The target is a helix-turn-helix transcriptional regulator from Treponema.

Target sequence: MSFRNRLREEISYKGFTIKELSAKVGVSNSTFLSYVDARGVLPNVETAVKIAKALGVSVEYLVTGENSNKNVNIQENRDKKEILHIIEKFEDNKIKAVKTIVNAIAEM

Starting binder sequence: SDEEEIIKIVERMIKGLSRTNDKRRRIRYLKRLLRFLAENDMSLKELVRVLRMFAKEMGGNGKSAEKAEEKAEKALN

The predicted pose of the binder on its target:
Amino acid sequence: MSFRNRLREEISYKGFTIKELSAKVGVSNSTFLSYVDARGVLPNVETAVKIAKALGVSVEYLVTGENSNKNVNIQENRDKKEILHIIEKFEDNKIKAVKTIVNAIAEM
Amino acid sequence: SDEEEIIKIVERMIKGLSRTNDKRRRIRYLKRLLRFLAENDMSLKELVRVLRMFAKEMGGNGKSAEKAEEKAEKALN
């Protein structure tokens, strides 16, 4: 999947118009259209950063389809912290059963 | 009853966990399952029932299911 296709998908998912994004990024509508239409023009680095920031994704993702290991690790760490907080809410007499459930999931 | 409906929802969550081999999706599903169990204030007896459901889903031969139940009963005491 190309930069153009990933960009088109992210725009559609977020519900932005070309007019909104081109204004936010600081390029003409015509210039922005060249990135998403059949021309498939790659923006310069500064413009790519602004596009990625507006869409809440990384430049690396738009270019390669791969997220940085740092972004993946951040989300995994948030999920792990939430799991710990949920586990703390269980009464002490239930903790062994909860631990066994987690171990069973690890063995699947 | 409400208890049986809760158990059916848990069974669907366990089946969803068994169908994914993506680590990130498994962590997300585990979070969802544990939150659901905590929010519904599942009793110890109900948690043992959940462990039996995991034993069945893990391939469910007699040895694996019996071992999982033994671990669950040990965790109760």

All structures here are computed, and the effect of each mutation is judged from the predicted interface rather than measured.

## Candidate 1: L17A+L37N+A38R

In the starting binder, L17 rests against target I105, while L37 and A38 both contact target F90. The candidate ranks lower, so the parent sequence stays. No reliable binding arrangement emerges. Shrinking one hydrophobic contact and putting polar groups beside an aromatic ring could each contribute.

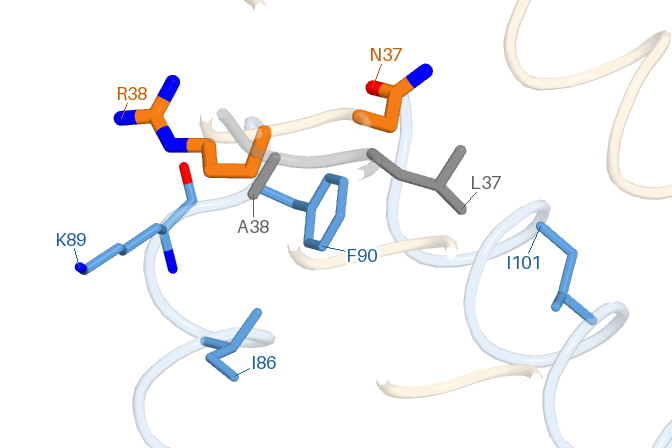
Binder mutations A38R and L37N near target I86, K89, F90 and I101, with old side chains gray, new ones orange and target residues blue. Here and below, any dashes link polar atoms that lie close in one sampled model; some don't hold up in repeat predictions, and the text doesn't count them.

## Candidate 2: R26L+R35I+S43Y

Binder R26 touches target M108 and hydrogen-bonds to its backbone. R35 pairs with target E82 and lies against I86, while S43 only grazes target K94. This combination is predicted to bind worse and is dropped. Its placement is uncertain, but neither leucine nor isoleucine can supply the arginines' polar bonds, which may explain the decline.

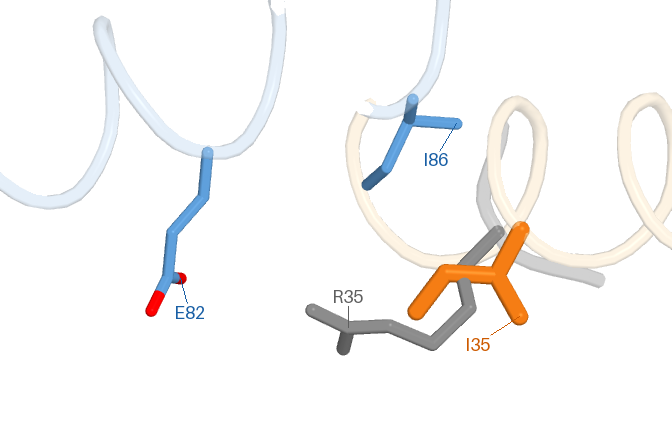
Binder R35I beside target E82 and I86.

## Candidate 3: F54I

F54, on the binder's third helix, sits against target I101, I105 and M108. With isoleucine here, the design is predicted to bind far better and becomes the parent sequence.

I54 keeps those partners and adds target A104. Elsewhere, binder S18, I27 and L34 gain contacts with target M108, E76 and V102, respectively, although L37 loses target F90. The gain belongs to this mutation alone. A compact aliphatic side chain probably fits this stretch of target helix better than a rigid ring, letting the surrounding surfaces settle together.

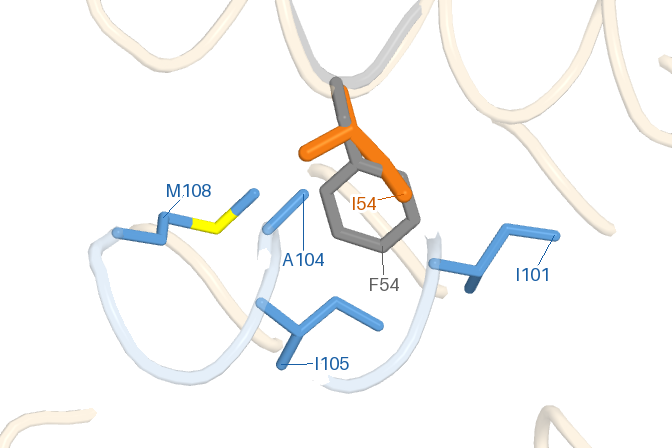
Binder F54I among target I101, A104, I105 and M108.

## Candidate 4: M13E+Y29F+K74E

Binder M13 has no consistent target partner, Y29 leans on target Y13, and K74 brushes target K96. The candidate ranks far lower and is set aside.

Binder E13 now touches target Y13, F29 reaches both that tyrosine and target I105, and E74 makes no lasting contact. Meanwhile, binder L17 and S18 lose target I105 and M108. The charge at position 13 may disturb the first helix, though the mutations cannot be separated.

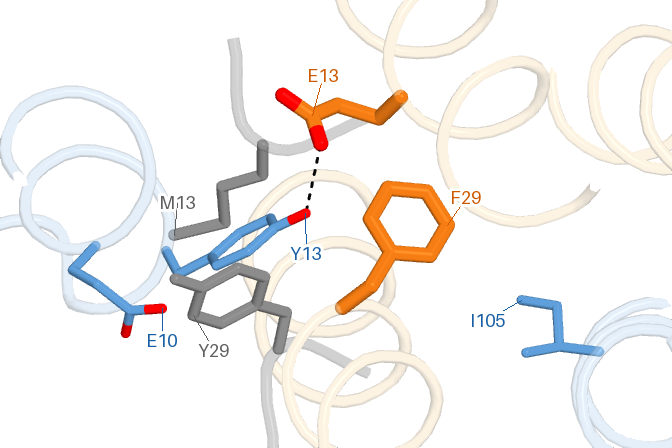
Binder Y29F and M13E near target E10, Y13 and I105.

## Candidate 5: R28K+K31R+I54V

Binder R28 skims target D79. K31 forms salt bridges with target D79 and E82 and touches I83, while I54 covers target I101, A104, I105 and M108. The ranking is essentially unchanged, and the parent sequence is kept.

K28 finds a salt bridge to target E10, R31 retains the lysine's partners, and V54 gives up target I101. Each mutation preserves charge or hydrophobic character, which probably explains the tolerance, although small gains and losses could be cancelling.

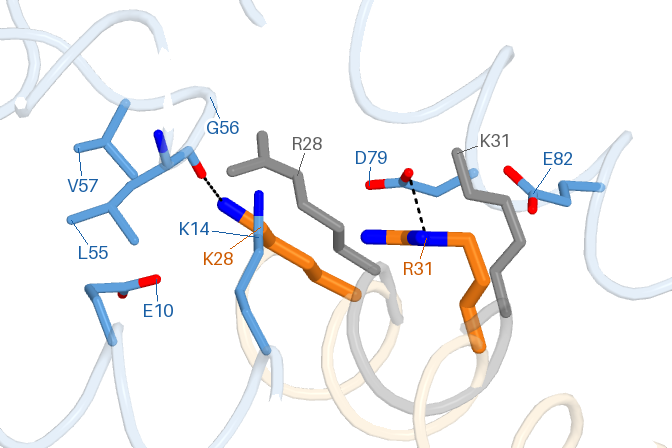
Binder K31R and R28K with target residues including E10, D79 and E82.

## Candidate 6: R26M+L33I+R35Y

In the parent sequence, R26 hydrogen-bonds to the backbone of target I105, L33 lightly touches that same residue, and R35 pairs with target E82. These mutations are expected to reduce affinity sharply and are discarded.

M26 and I33 have no stable partners, and Y35 lies against target I86 with no salt bridge. The binder also moves, bringing its R12 to target G15 and T17 while L17 and S18 lose their contacts. As in candidate 2, both arginines are gone, suggesting that at least one helps hold the second helix in place.

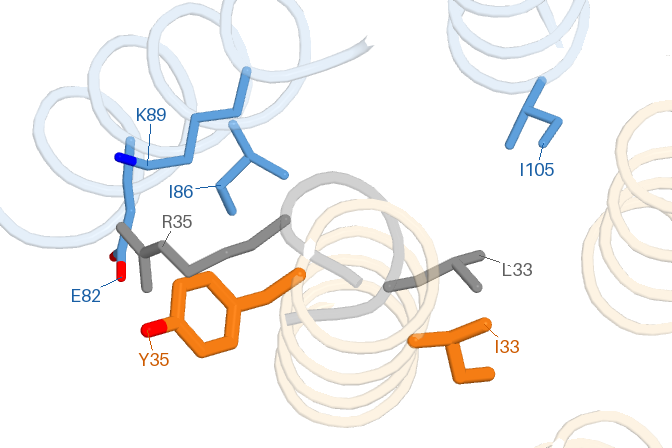
Binder R35Y and L33I near target E82, I86, K89 and I105.

## Candidate 7: R24L+R28H+I54Y

Binder R24 contacts target V72 and forms a salt bridge with E76. R28 sits at the edge of target D79, and I54 occupies the patch around target I101 and I105. The candidate is predicted to bind far worse and goes no further.

The complex cannot be modelled with confidence. Tyrosine restores a ring where phenylalanine was unfavorable, making it a reasonable suspect, but removing positive charge near the target's acidic residues may also matter.

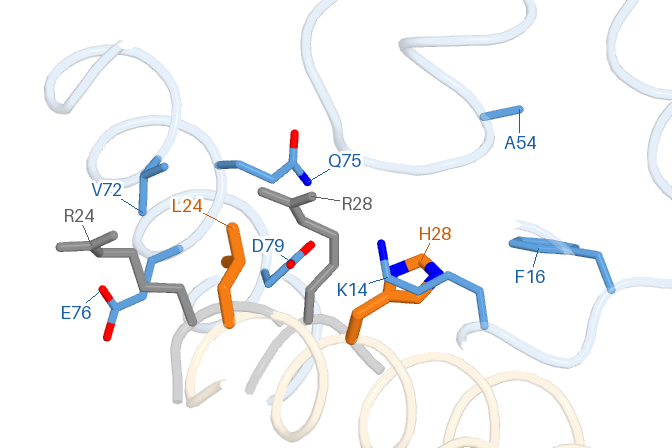
Binder R24L and R28H with target residues including V72, Q75, E76 and D79.

## Candidate 8: S18A

S18, on the binder's first helix, touches target M108. Alanine ranks about the same, so serine stays. A18 keeps the contact, suggesting that a small side chain is enough here and the hydroxyl adds little.

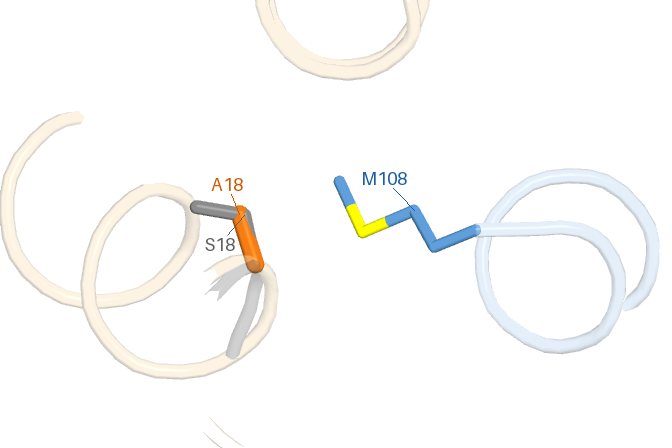
Binder S18A beside target M108.

## Candidate 9: R25D

Binder R25 forms a salt bridge with target E10, and both touches and hydrogen-bonds to target Y61. Aspartate is expected to reduce affinity and is not adopted.

D25 has no persistent target contact. It is shorter than arginine and brings negative charge toward target E9 and E10, so lost bonds and repulsion are both plausible causes. This single mutation shows that the predicted interface also depends on the target's N-terminal region.

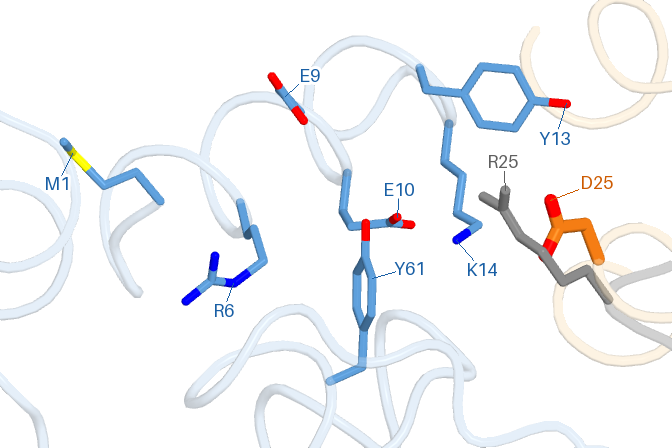
Binder R25D with target residues including E9, E10 and Y61.

## Candidate 10: S18Q+R25L+Y29K

Binder S18 meets target M108, R25 engages target E10 and Y61, and Y29 rests on target Y13. Together the mutations rank far lower, leaving the parent sequence in place.

There is no dependable structure to inspect. Leucine, like aspartate, cannot form the salt bridge at position 25, while a larger residue at 18 and the loss of the ring at 29 may add to the cost.

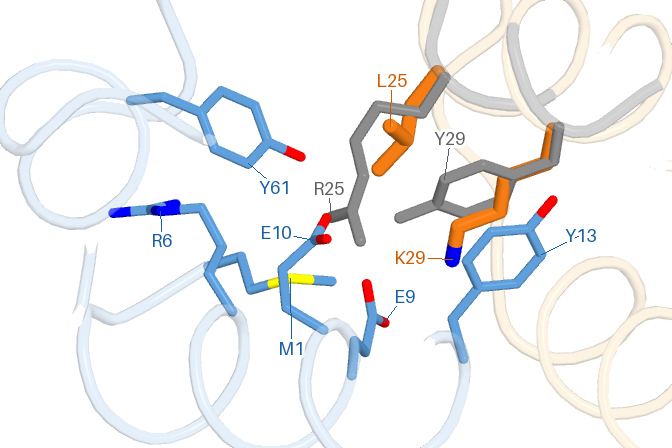
Binder R25L and Y29K with target residues including E10, Y13 and Y61.

## Candidate 11: M42D

M42 lies in the loop after the binder's second helix, where its backbone hydrogen-bonds to target K94. The aspartate variant is predicted to bind far worse and is abandoned.

It has no well-defined placement on the target. The old contact does not explain this, since aspartate offers the same backbone. Methionine may instead support the binder's own fold, or another acid next to binder D41, already close to target E91, may be unfavorable.

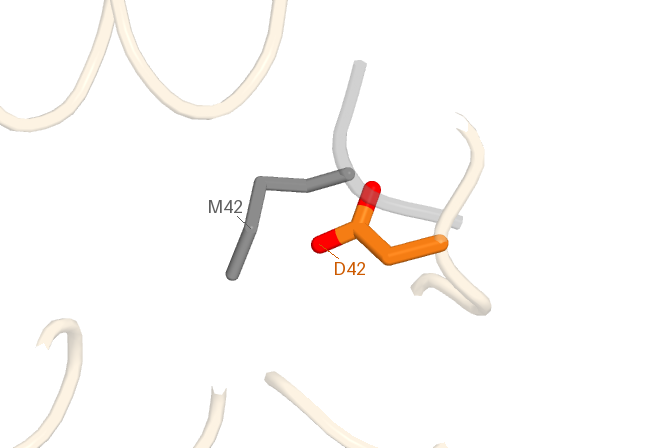
Binder M42D, with no target residue near enough to be drawn.

## Candidate 12: L17V

Binder L17 lies against target I105. Valine ranks lower, so leucine is retained.

V17 makes only glancing contact with target I105 and M108, and neighboring binder S18 loses M108. Valine is hydrophobic but probably too short to fill this space, which also fits the result with alanine in candidate 1.

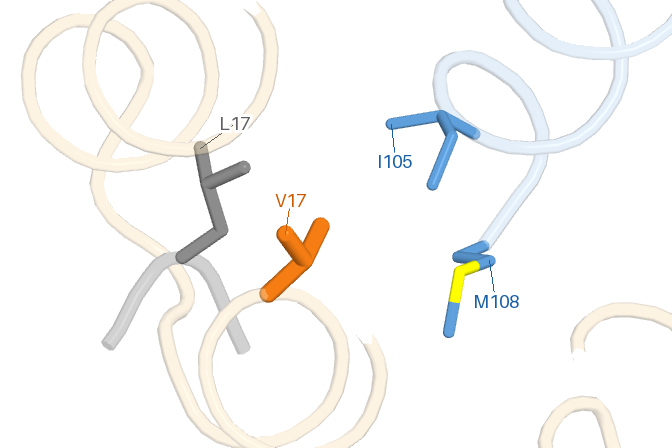
Binder L17V beside target I105 and M108.

## Candidate 13: R25K+L51V+M58V

Binder R25 engages target E10 and Y61, L51 contacts target T100 and I101, and M58 touches target E107 and M108. Predicted binding barely changes, and the parent sequence stands.

K25 forms a salt bridge with target E9 instead, V51 keeps the leucine's partners, and V58 retains only target M108. Set beside the aspartate and leucine variants, this suggests that positive charge at position 25 matters more than its exact partner.

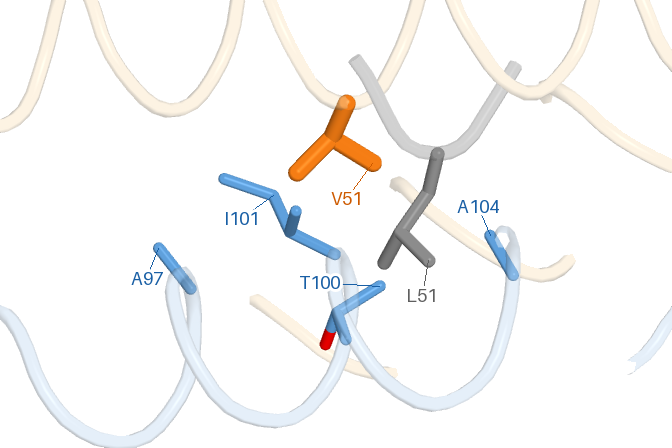
Binder L51V among target A97, T100, I101 and A104.

## Candidate 14: S18D+R24H+L37V

Binder S18 contacts target M108, R24 reaches target V72 and E76, and L37 only brushes target F90 and I101. A large drop in affinity is expected, and none of the mutations is kept.

The binder's position is unresolved, leaving the cause open. Aspartate puts charge beside a hydrophobic side chain, histidine is unlikely to maintain the salt bridge, and valine favors helices less than leucine does.

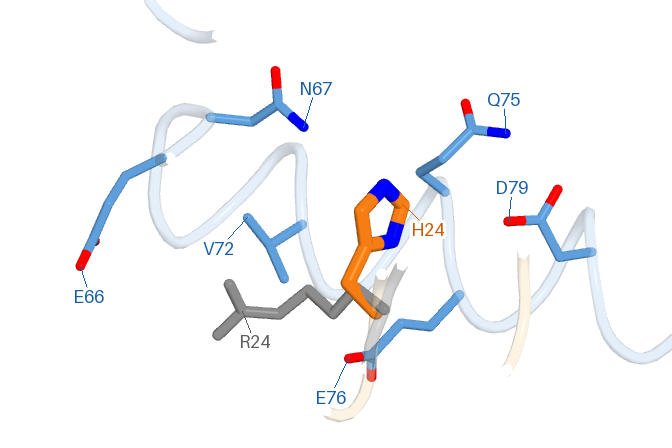
Binder R24H with target residues including V72, Q75, E76 and D79.

## Candidate 15: Y29M+L47N+M58Q

Binder Y29 touches target Y13, L47 nestles against target K94, A97 and I101, and M58 meets target E107 and M108. This candidate ranks far below the parent sequence, which is retained.

M29 still reaches target Y13, and Q58 keeps its partners while adding a hydrogen bond to the backbone of target E107. However, N47 hardly reaches target A97 and I101, and binder L30 loses target V102 and I105. The loss of hydrophobic packing probably outweighs the new bond, with L47N a likely but unproven cause.

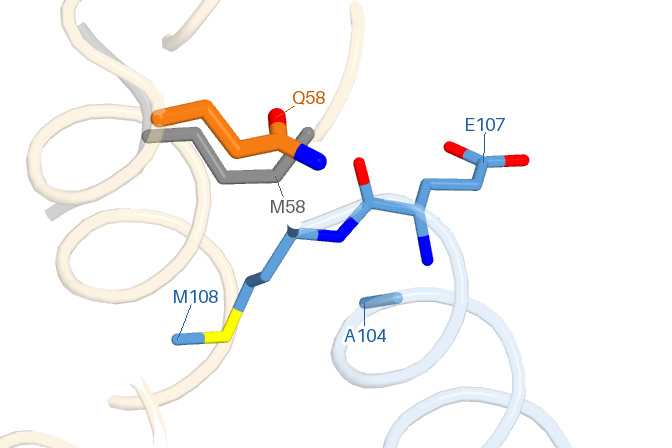
Binder M58Q near target A104, E107 and M108.

## Candidate 16: L17I+R26K+A38Q

Binder L17 contacts target I105, R26 hydrogen-bonds to that residue's backbone, and A38 touches target F90. The combination is expected to enhance affinity and becomes the new parent sequence.

I17 holds on to target I105, with the bulk that valine lacked. K26 lies against I105 too and hydrogen-bonds to the backbone of target M108. Q38 spreads across target I86, K89 and F90, and binder L37 regains F90. Broader coverage there, with the other contacts largely preserved, may explain the gain, though no mutation is tested alone.

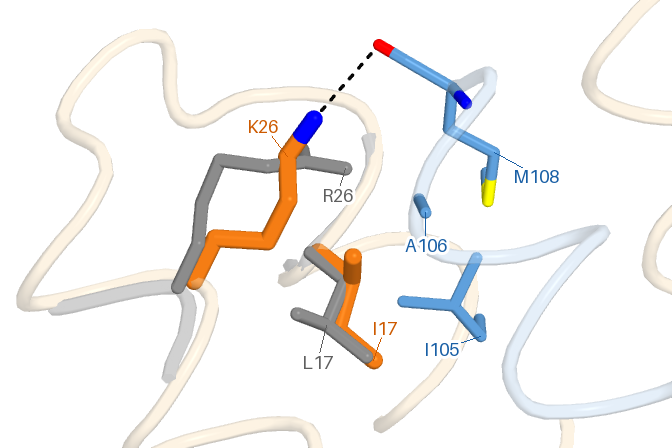
Binder R26K and L17I near target I105, A106 and M108.

## Candidate 17: K26H+L34N+L47T

Binder K26 engages target I105 and M108, L34 sits against target I87 and V102, and L47 contacts target K94, A97 and I101. The result is predicted to bind far worse, so the parent sequence is unchanged.

No convincing complex is predicted. Smaller, more polar residues replace both leucines, probably leaving hydrophobic target surface poorly covered. Histidine may also lack the lysine's reach.

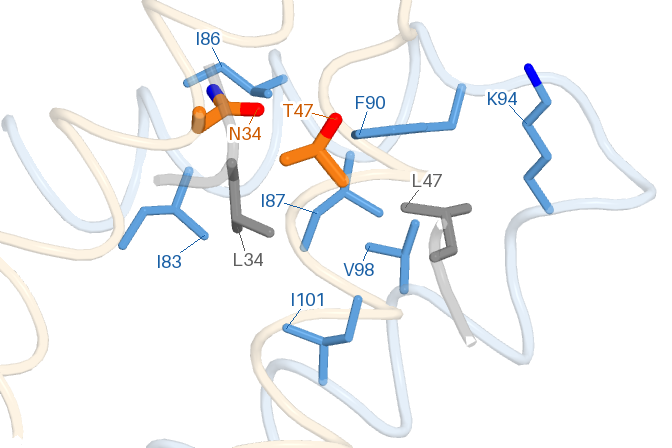
Binder L34N and L47T with target residues including I87, K94 and I101.

## Candidate 18: R24T+K31R+L51I

Binder R24 now touches target V72 and E76. K31 pairs with target D79 and E82 and contacts I83, while L51 meets target T100 and I101. The candidate ranks higher, and its mutations are carried forward.

T24 hydrogen-bonds to target E76, so a positive charge is evidently not required there. R31 preserves the salt bridges, I51 adds target A97, and binder I27 recovers a contact with target D79. Since K31R also appeared in candidate 5 without a net gain, the other mutations may matter more, but that remains an inference.

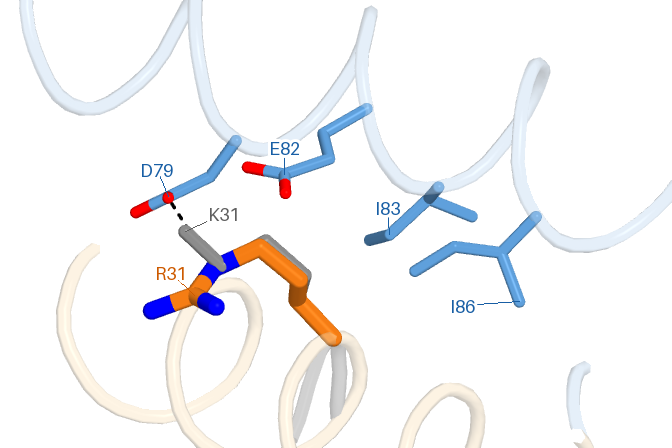
Binder K31R beside target D79, E82, I83 and I86.

## What the predictions favor

The best design overall is candidate 18, which carries L17I+R24T+R26K+K31R+A38Q+L51I+F54I relative to the start. It ranks far higher than the starting binder, and its interface is predicted with confidence.

Final binder sequence: SDEEEIIKIVERMIKGISRTNDKTRKIRYLRRLLRFLQENDMSLKELVRVIRMIAKEMGGNGKSAEKAEEKAEKALN

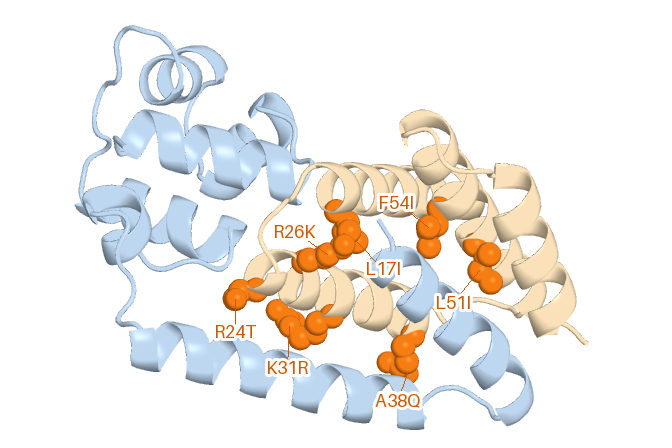
The whole final complex, with the target pale blue, the binder pale orange and side chains that differ from the start as orange spheres.

The predictions favor aliphatic side chains against the target's C-terminal helices. Binder I17, L30, L34, L47, I51 and I54 cover a surface formed by target I83, I87, A97, I101, V102, A104, I105 and M108. Size matters: position 54 prefers isoleucine to phenylalanine, the clearest single gain, while position 17 does better with leucine or isoleucine than with valine. Binder L37 and Q38 extend the coverage to target F90.

Around this core, the favored designs have positive charge at binder position 25 for target E9 or E10, and at 31 and 35 for target D79 and E82. Lysine or arginine at 26 hydrogen-bonds to the target's C-terminal backbone, threonine at 24 suits target E76, and a small residue at 18 suffices beside target M108.

The clearest things to avoid are aspartate at binder positions 25 and 42, valine at 17 and an aromatic ring at 54. Polar replacements for L34 or L47 and uncharged replacements at 26 and 35 also look unfavorable, although that evidence comes only from combined mutations.